# Tuning a nanobody against a PqqD family chaperone

The target is a bacterial PqqD family chaperone involved in lasso peptide biosynthesis. The site of interest spans a set of its beta strands, together with neighboring loop and helix residues.

Target sequence: MTRKLAIYQASNVVAVKDQVSSDLEGESVILHLKSGTYYGLNDVGASIWNLIQEPKKVSELREAILEEYEVEPEQCEREILELLQQLAAKELIEVKNEAVV

The binder is a nanobody (VHH) of 124 residues.

Starting sequence: EVQLVESGGGVVQPGGSLRLSCAASGFTLSDYYMYWYRQAAGIERELIAAIFTRGSTFYVDSVKGRFTISRDNSENTMYLQMNSLRAEDTGLYYCARGSPGSGSIIDMNGAASWGQGTLVTVSS

Structure prediction before any mutation:
């Protein structure tokens, strides 16, 4: 059974180094170098991808997206987490969590 | 029923041009990421170009600057303009329907629907 990665508001995420990406007028294509797989990102996904080229907290992504787009905050949070789960599953990001007691 | 019909292939000299068409039925073409793939003999199909639902275009390096993907939404048809053709461009060319445009991330190496292909032969 494959366990889903736990991603929280306090988690830090960063794009892996083993990829290259191209900007397509606000959308993106990522080439994952290890797998040779091309992935496409829509405009919101590309904005998130550009922010995580350097380590960012999920809460920082949420605030940045809410400032740029007119979306409901709870929906925004769900969609960010869903995208990050997909990116992690495709080995496109690294996720670092603080230990929780 | 989803159908994709490629046309416009043929025999052309190096340096020549061809325009491929992909007529789509059973779905609205602009609602989906759409791709062109090609397959040379003995090789797996390879992605060569994509058009996103919003109209953004992507090309792999081997065709960038020579090929242009486009679409005509009123005709529900996608095109591939191929210029400066080379012997290496010989193969079967397929159009393919990708994911709906509402997804956040799209795996561009697989498609749910494919046409039967149109043959392009570049020979002197």
């Amino acid at each position: 059974m494959t366990r889903k990665l736990a991603i929280y508001q306090a988690s830090n995420v960063v794009a892996v180094k083993d990829q290259v990406s191209s900007d397509l007028e606000g959308e993106s294509v990522i080439l994952h170098l290890k797998s040779g797989t091309y992935y496409g990102l829509n405009d919101v996904g590309a904005s998130i991808w550009n922010l995580i080229q350097e380590p960012k907290k999920v809460s920082e992504l949420r605030e940045a997206i809410l400032e740029e787009y007119e979306v409901e905050p709870e929906q925004c949070e769900r969609e960010i987490l869903e995208l990050l789960q997909q990116l992690a599953a495709k080995e496109l990001i690294e996720v670092k969590n603080e230990a929780v007691v | 029923e989803v159908q994709l019909v490629e046309s416009g292939g043929g025999v052309v000299q190096p340096g020549g041009s061809l325009r491929l068409s992909c007529a789509a039925s059973g779905f609205t073409l602009s609602d989906y990421y759409m791709y062109w793939y090609r397959q040379a003999a003995g090789i797996e199909r390879e992605l060569i170009a994509a058009i996103f639902t919003r109209g953004s275009t992507f090309y792999v390096d081997s065709v960038k600057g020579r090929f242009t993907i486009s679409r005509d939404n009123s005709e529900n048809t996608m095109y591939l303009q191929m210029n400066s053709l080379r012997a290496e461009d010989t193969g079967l060319y397929y159009c393919a329907r990708g994911s709906p445009g509402s997804g956040s991330i799209i795996d561009m190496n697989g498609a749910a629907s494919w046409g039967q292909g149109t043959l392009v032969t570049v020979s002197s």

None of these nanobodies has been made or assayed, so all structures and outcomes are computed. Residues are numbered sequentially along each chain, not by an antibody scheme.

The starting design meets the target mainly through two loops. In CDR2, binder residues F52, R54, S56 and F58 cover a patch that includes target L24, E27, V29, Y38 and D43. CDR3 runs along the target strand from Y38 to G40 and extends its I105 toward a helix. Framework residues L47 and V60 also lean against target Y38.

Each round applies one or two substitutions to the best design so far, and they are carried forward only if the variant ranks higher.

## CDR2 on the strands and their acidic rim

In round 1, introducing R54N into the binder is predicted to impair binding. Binder R54 lies against two acidic target residues, E27 and D43, and forms a salt bridge with D43. Asparagine is shorter and neutral, so it probably cannot replace that pairing. The variant cannot be placed reliably on the target, which leaves this an inference from the original contacts. R54 stays.

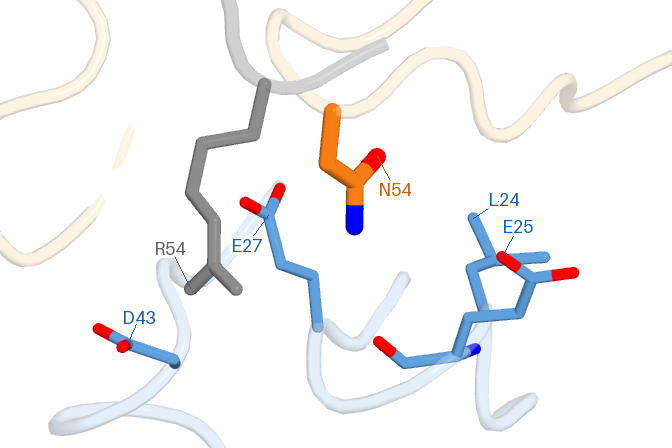
R54N beside target L24, E25, E27 and D43, with the old side chain in gray, the new one in orange and target residues in blue. The close-ups each come from a single predicted structure, whose polar contacts are dashed; a bond that most other predictions lack is treated as absent in the text.

The computed outcome of F58L, in round 2, is a loss of binding. Binder F58 rests against target V29 and Y38. Leucine is also hydrophobic, but it lacks the broad, flat face that an aromatic ring can offer a tyrosine. That may account for the loss, although the leucine's own contacts are uncertain. F58 is retained.

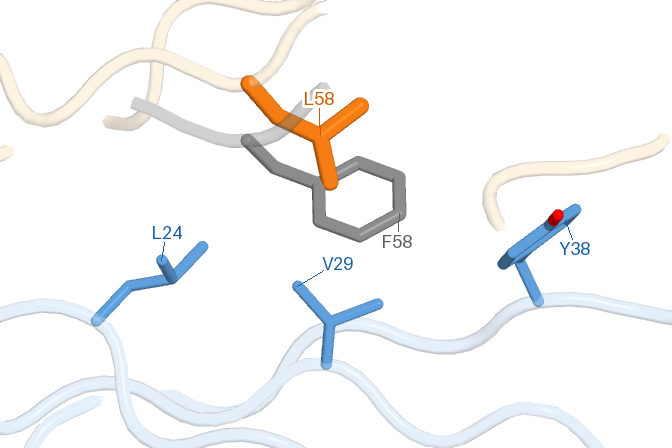
F58L with target L24, V29 and Y38.

In round 3, F52W is expected to lower affinity. Binder F52 sits among target L24, E27, V29 and G40. Tryptophan keeps the first three contacts and adds a hydrogen bond to E27, but no longer touches G40.

Its neighbors change too. Binder R54 trades its packing against target E27 for a salt bridge, while binder S56 loses both its packing and its hydrogen bond with target L24. The larger ring seems to unsettle the loop, a reminder to look beyond the substituted residue. The variant is set aside.

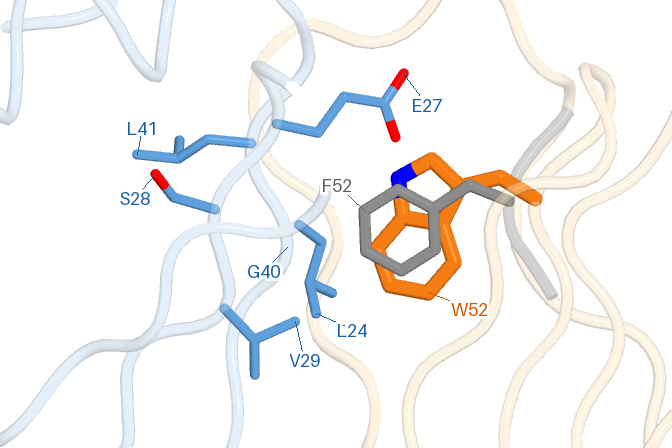
F52W among target L24, E27, V29 and G40.

## CDR2 and CDR3 together

Round 4 combines R54S and M108I, and the predicted call is far worse. In the starting design, binder R54 makes its salt bridge, while M108 nestles against target V29, Y38, Y39 and G40 and shares a backbone hydrogen bond with Y38. Serine removes the charge, and isoleucine branches close to the backbone, where it may fit poorly. With no dependable model of this complex and two simultaneous changes, the loss cannot be apportioned. Neither is kept.

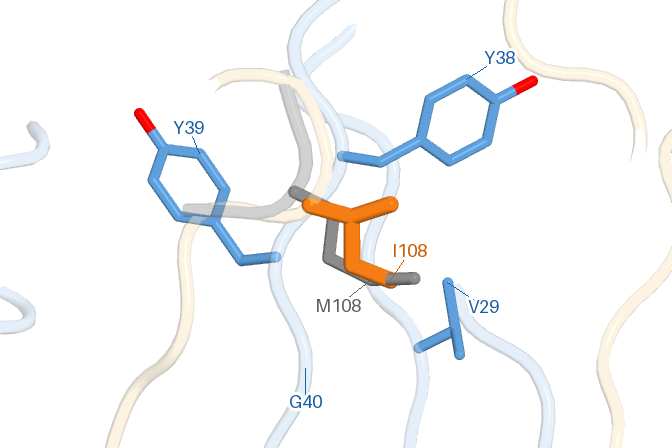
M108I with target V29, Y38, Y39 and G40.

Modeling suggests that F52Y with I105A, in round 5, greatly loosens binding relative to the best design so far. Tyrosine adds a hydroxyl to the ring lying among target L24, E27, V29 and G40. Alanine removes most of a side chain that reaches target Y39, L41, L83, Q86 and K90. Crowding at the first position or lost packing at the second could contribute, but the variant's placement is too uncertain to tell. Both are dropped.

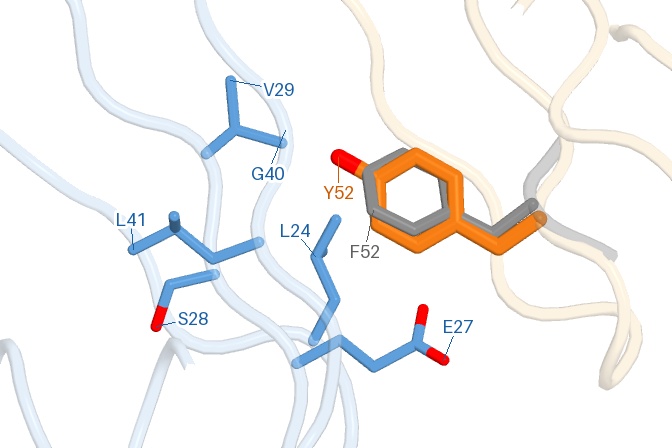
F52Y among target L24, E27, V29 and G40.

## Around the target helix

When introduced in round 6, G103F is predicted to impair binding. Binder G103 hydrogen bonds to target N42 through its backbone. The variant yields no trustworthy complex, but in the earlier binding arrangement its ring would lie near the target stretch from R78 to Q86. A rigid aromatic group may be hard to accommodate there, and it is not adopted.

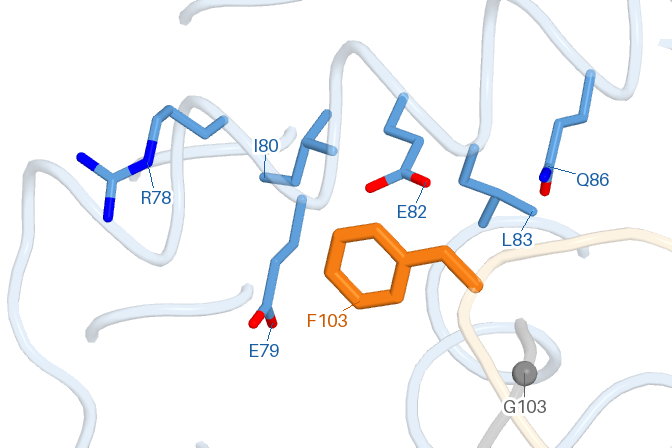
G103F laid onto the earlier design's pose, near target R78, E79, I80, E82, L83 and Q86.

The predicted outcome of G103L, in round 7, is no real change in binding. Leucine preserves the backbone hydrogen bond to target N42 and adds no contact of its own. The position can therefore hold a sizable side chain, though this one brings no advantage and is not carried forward.

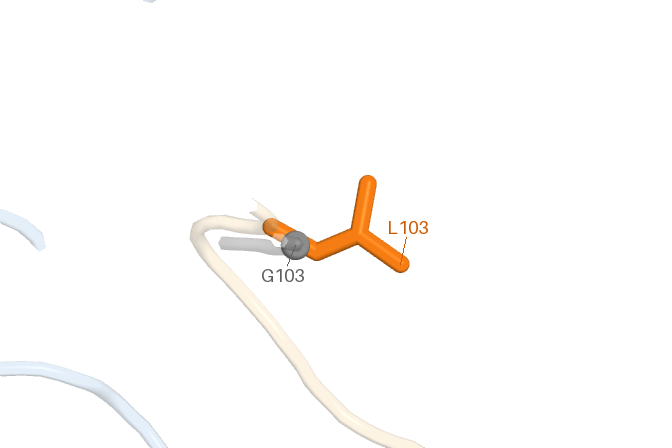
G103L, with no target residue close enough to be drawn.

In round 8, S56A and I105E together are expected to leave affinity about intact. Binder A56 still touches target L24 but loses the serine's hydrogen bonds to the L24 backbone and to E27. Binder E105 keeps only target Q86 from the isoleucine's broad set of contacts.

Elsewhere, binder Y33 gains a hydrogen bond to target E27, and binder D107 gains a salt bridge with target K90. These gains may offset the losses, so an even result does not show that each substitution is harmless. The starting design remains the best so far.

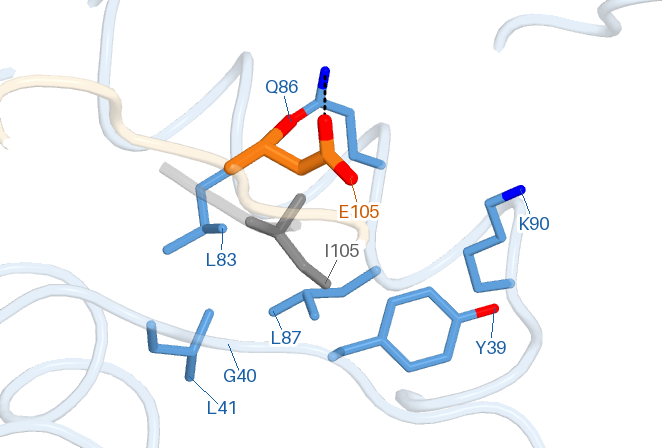
I105E with target Y39, L41, L83, Q86, L87 and K90.

Round 9 tries D107F, and the computed call is worse. Binder D107 lies against target Y39, and phenylalanine reaches both Y39 and K90. However, binder I105 loses its contacts with those same residues, and binder F52 loses target G40. Binder Y33 does gain a hydrogen bond to target E27. The ring appears to compete with a neighbor for surface that was already covered, and D107 stays.

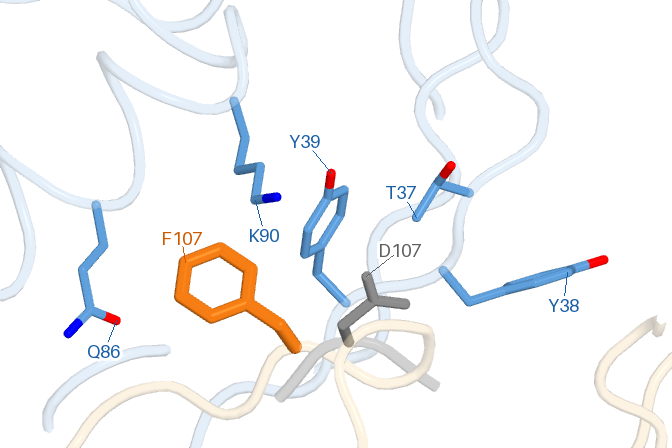
D107F near target T37, Y38, Y39, Q86 and K90.

## The hydrophobic patch around target V29

Modeling suggests that F52R with T57V, in round 10, loosens binding sharply. Binder T57 only grazes target L24, whereas F52 covers target L24, E27, V29 and G40. Although E27 might attract an arginine, a charged, flexible side chain is probably a poor cover for the nonpolar residues beside it. No reliable structure supports that reading, and neither substitution is tried alone. Both are discarded.

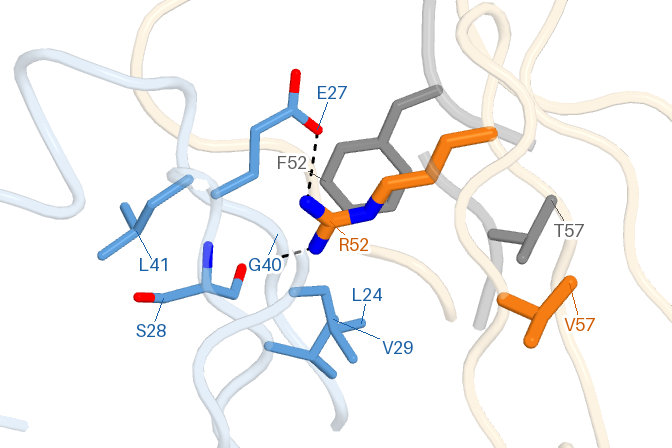
F52R and T57V with target L24, E27, V29 and G40.

Introduced in round 11, M108L is predicted to have essentially no effect on binding. Like methionine, leucine contacts target V29, Y38, Y39 and G40 and keeps the backbone hydrogen bond with Y38. The two hydrophobic side chains are similar in size and seem to fill this space about equally well. The best design so far is unchanged.

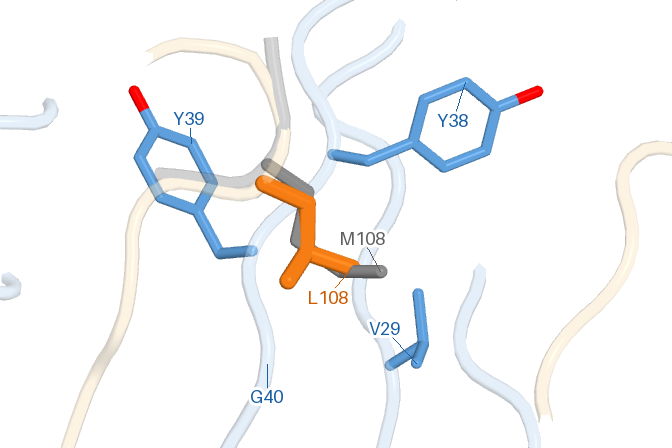
M108L against target V29, Y38, Y39 and G40.

## Along the target strand toward N42

The computed outcome of G103A, in round 12, is a gain in binding. The contacts do not explain it, since glycine's backbone hydrogen bond to target N42 gives way to a glancing touch. One possibility is that alanine restricts the loop's flexibility without the bulk of leucine or phenylalanine. The A103 variant becomes the best design so far.

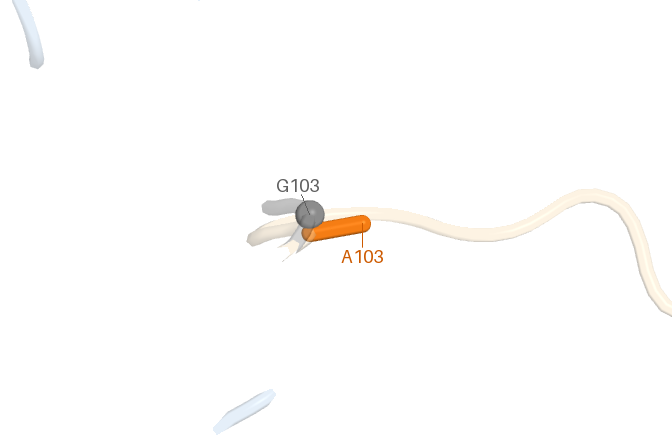
G103A, with no target residue near enough to be shown.

In round 13, T57R with M108L is expected to raise affinity. Binder R57 only brushes target L24, as threonine did, and L108 reproduces methionine's contacts with target V29 and Y38 through G40. The contacts again offer no explanation. Because M108L alone made little difference earlier, the arginine or the combination may matter, but the design now also contains A103 and T57R is not isolated. Both substitutions are carried forward.

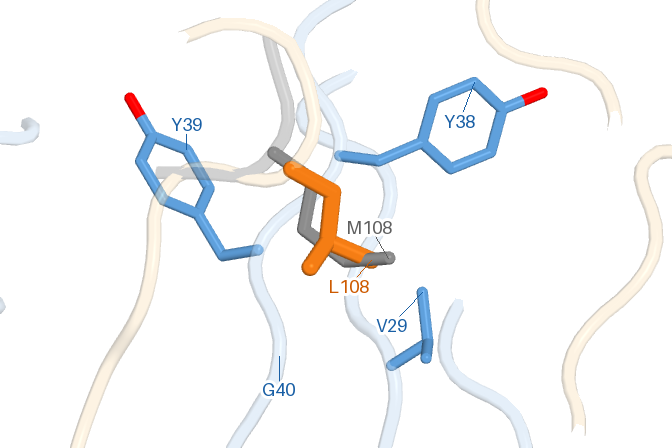
M108L beside target V29, Y38, Y39 and G40.

Round 14 makes I106T, and the predicted call is better. Both residues form a backbone-to-backbone hydrogen bond with target G40, and threonine also settles against that glycine. Nearby, binder A103 gains a backbone hydrogen bond to target N42. Threonine keeps the beta branching that suits an extended backbone, and its smaller size may let the loop sit closer to the strand. T106 joins the best design so far.

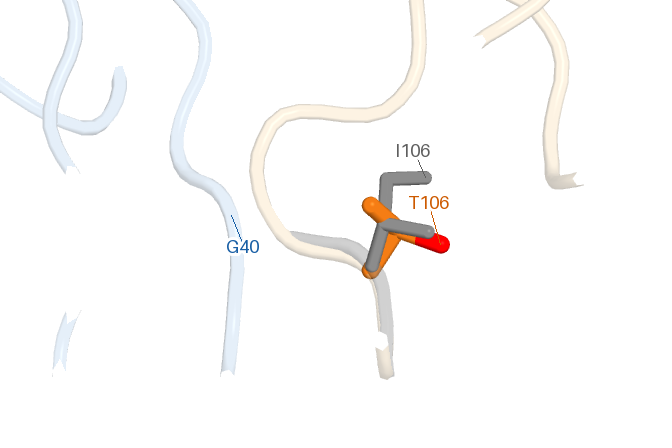
I106T next to target G40.

The modeled complex suggests that A103G with L108M, in round 15, loosens binding. Both restore starting residues, and both preserve their contacts: binder 103 with target N42, and binder 108 with target V29 and Y38 through G40. The contacts thus give no reason for the loss. Renewed flexibility at 103 would agree with round 12, but this pair cannot separate the two effects. A103 and L108 stay.

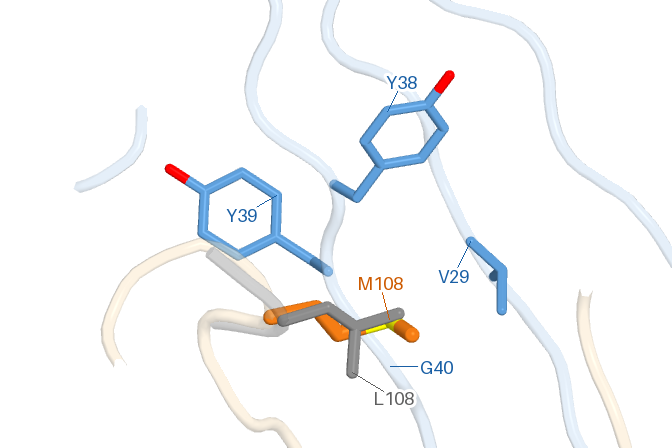
L108M with target V29, Y38, Y39 and G40.

## CDR2 beside target L24

When introduced in round 16, S56W is predicted to impair binding severely. Binder S56 tucks against target L24 and hydrogen bonds to its backbone and to E27. Tryptophan removes the hydroxyl and needs much more room. Alanine was tolerated here alongside I105E, so crowding seems the likelier cause, though the variant cannot be modeled with confidence. S56 is retained.

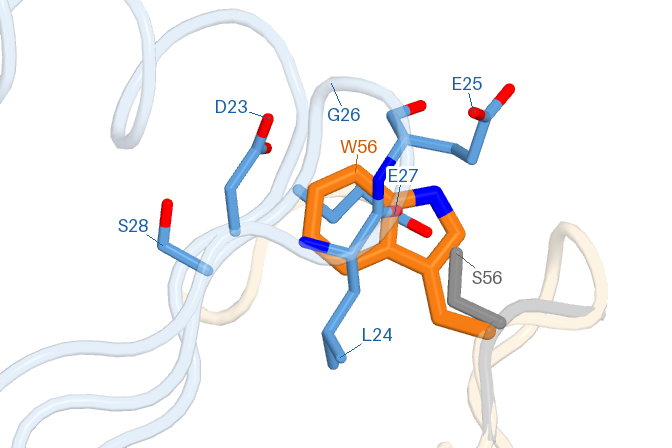
S56W laid onto the earlier design's pose, beside target D23 through S28.

## The whole interface

The best design overall carries T57R, G103A, I106T and M108L. It is predicted to bind far better than the starting design, and its interface is modeled with confidence.

Final sequence: EVQLVESGGGVVQPGGSLRLSCAASGFTLSDYYMYWYRQAAGIERELIAAIFTRGSRFYVDSVKGRFTISRDNSENTMYLQMNSLRAEDTGLYYCARGSPGSASITDLNGAASWGQGTLVTVSS

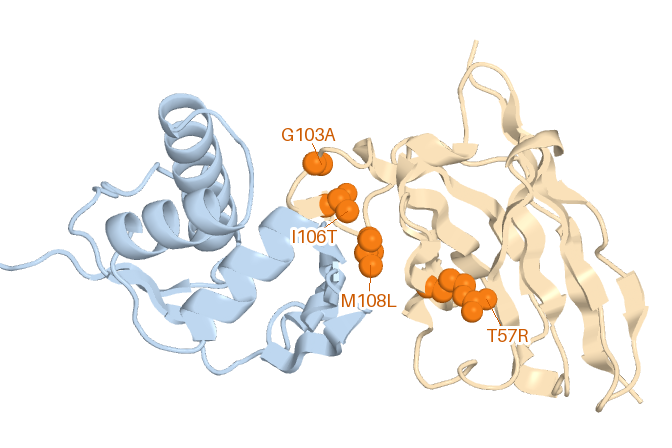
The final complex, with the target in pale blue, the binder in pale orange and the side chains that differ from the start as orange spheres.

## What this target wants from a binder

The predictions favor a CDR3 whose backbone pairs with the target: binder L108 with target Y38, T106 with G40, and S104 with N42. Binder Y33, G101 and A103 add hydrogen bonds to target N42. Modest side chains suit this loop, with alanine preferred at 103 and threonine over isoleucine at 106. Leucine or methionine can fill position 108. Binder I105 spans the target's strand and helix, although one variant with glutamate there holds its rank.

In CDR2, the predictions favor phenylalanines at 52 and 58 over the patch formed by target L24, V29 and Y38, with framework L47 and V60 also covering Y38. They favor arginine at 54 opposite target D43 and a small residue at 56. Arginine at 57 belongs to the best combination, but its role is unclear.

The substitutions to avoid are those that put bulky rings at binder 56, 103 or 107, enlarge the ring at 52, replace the ring at 58 with leucine, or remove the charge at 54. F52Y, F52R, T57V, I105A and M108I also warrant caution, though they appear only in pairs. Against this target, the predictions favor small adjustments that preserve the contacts of neighboring residues.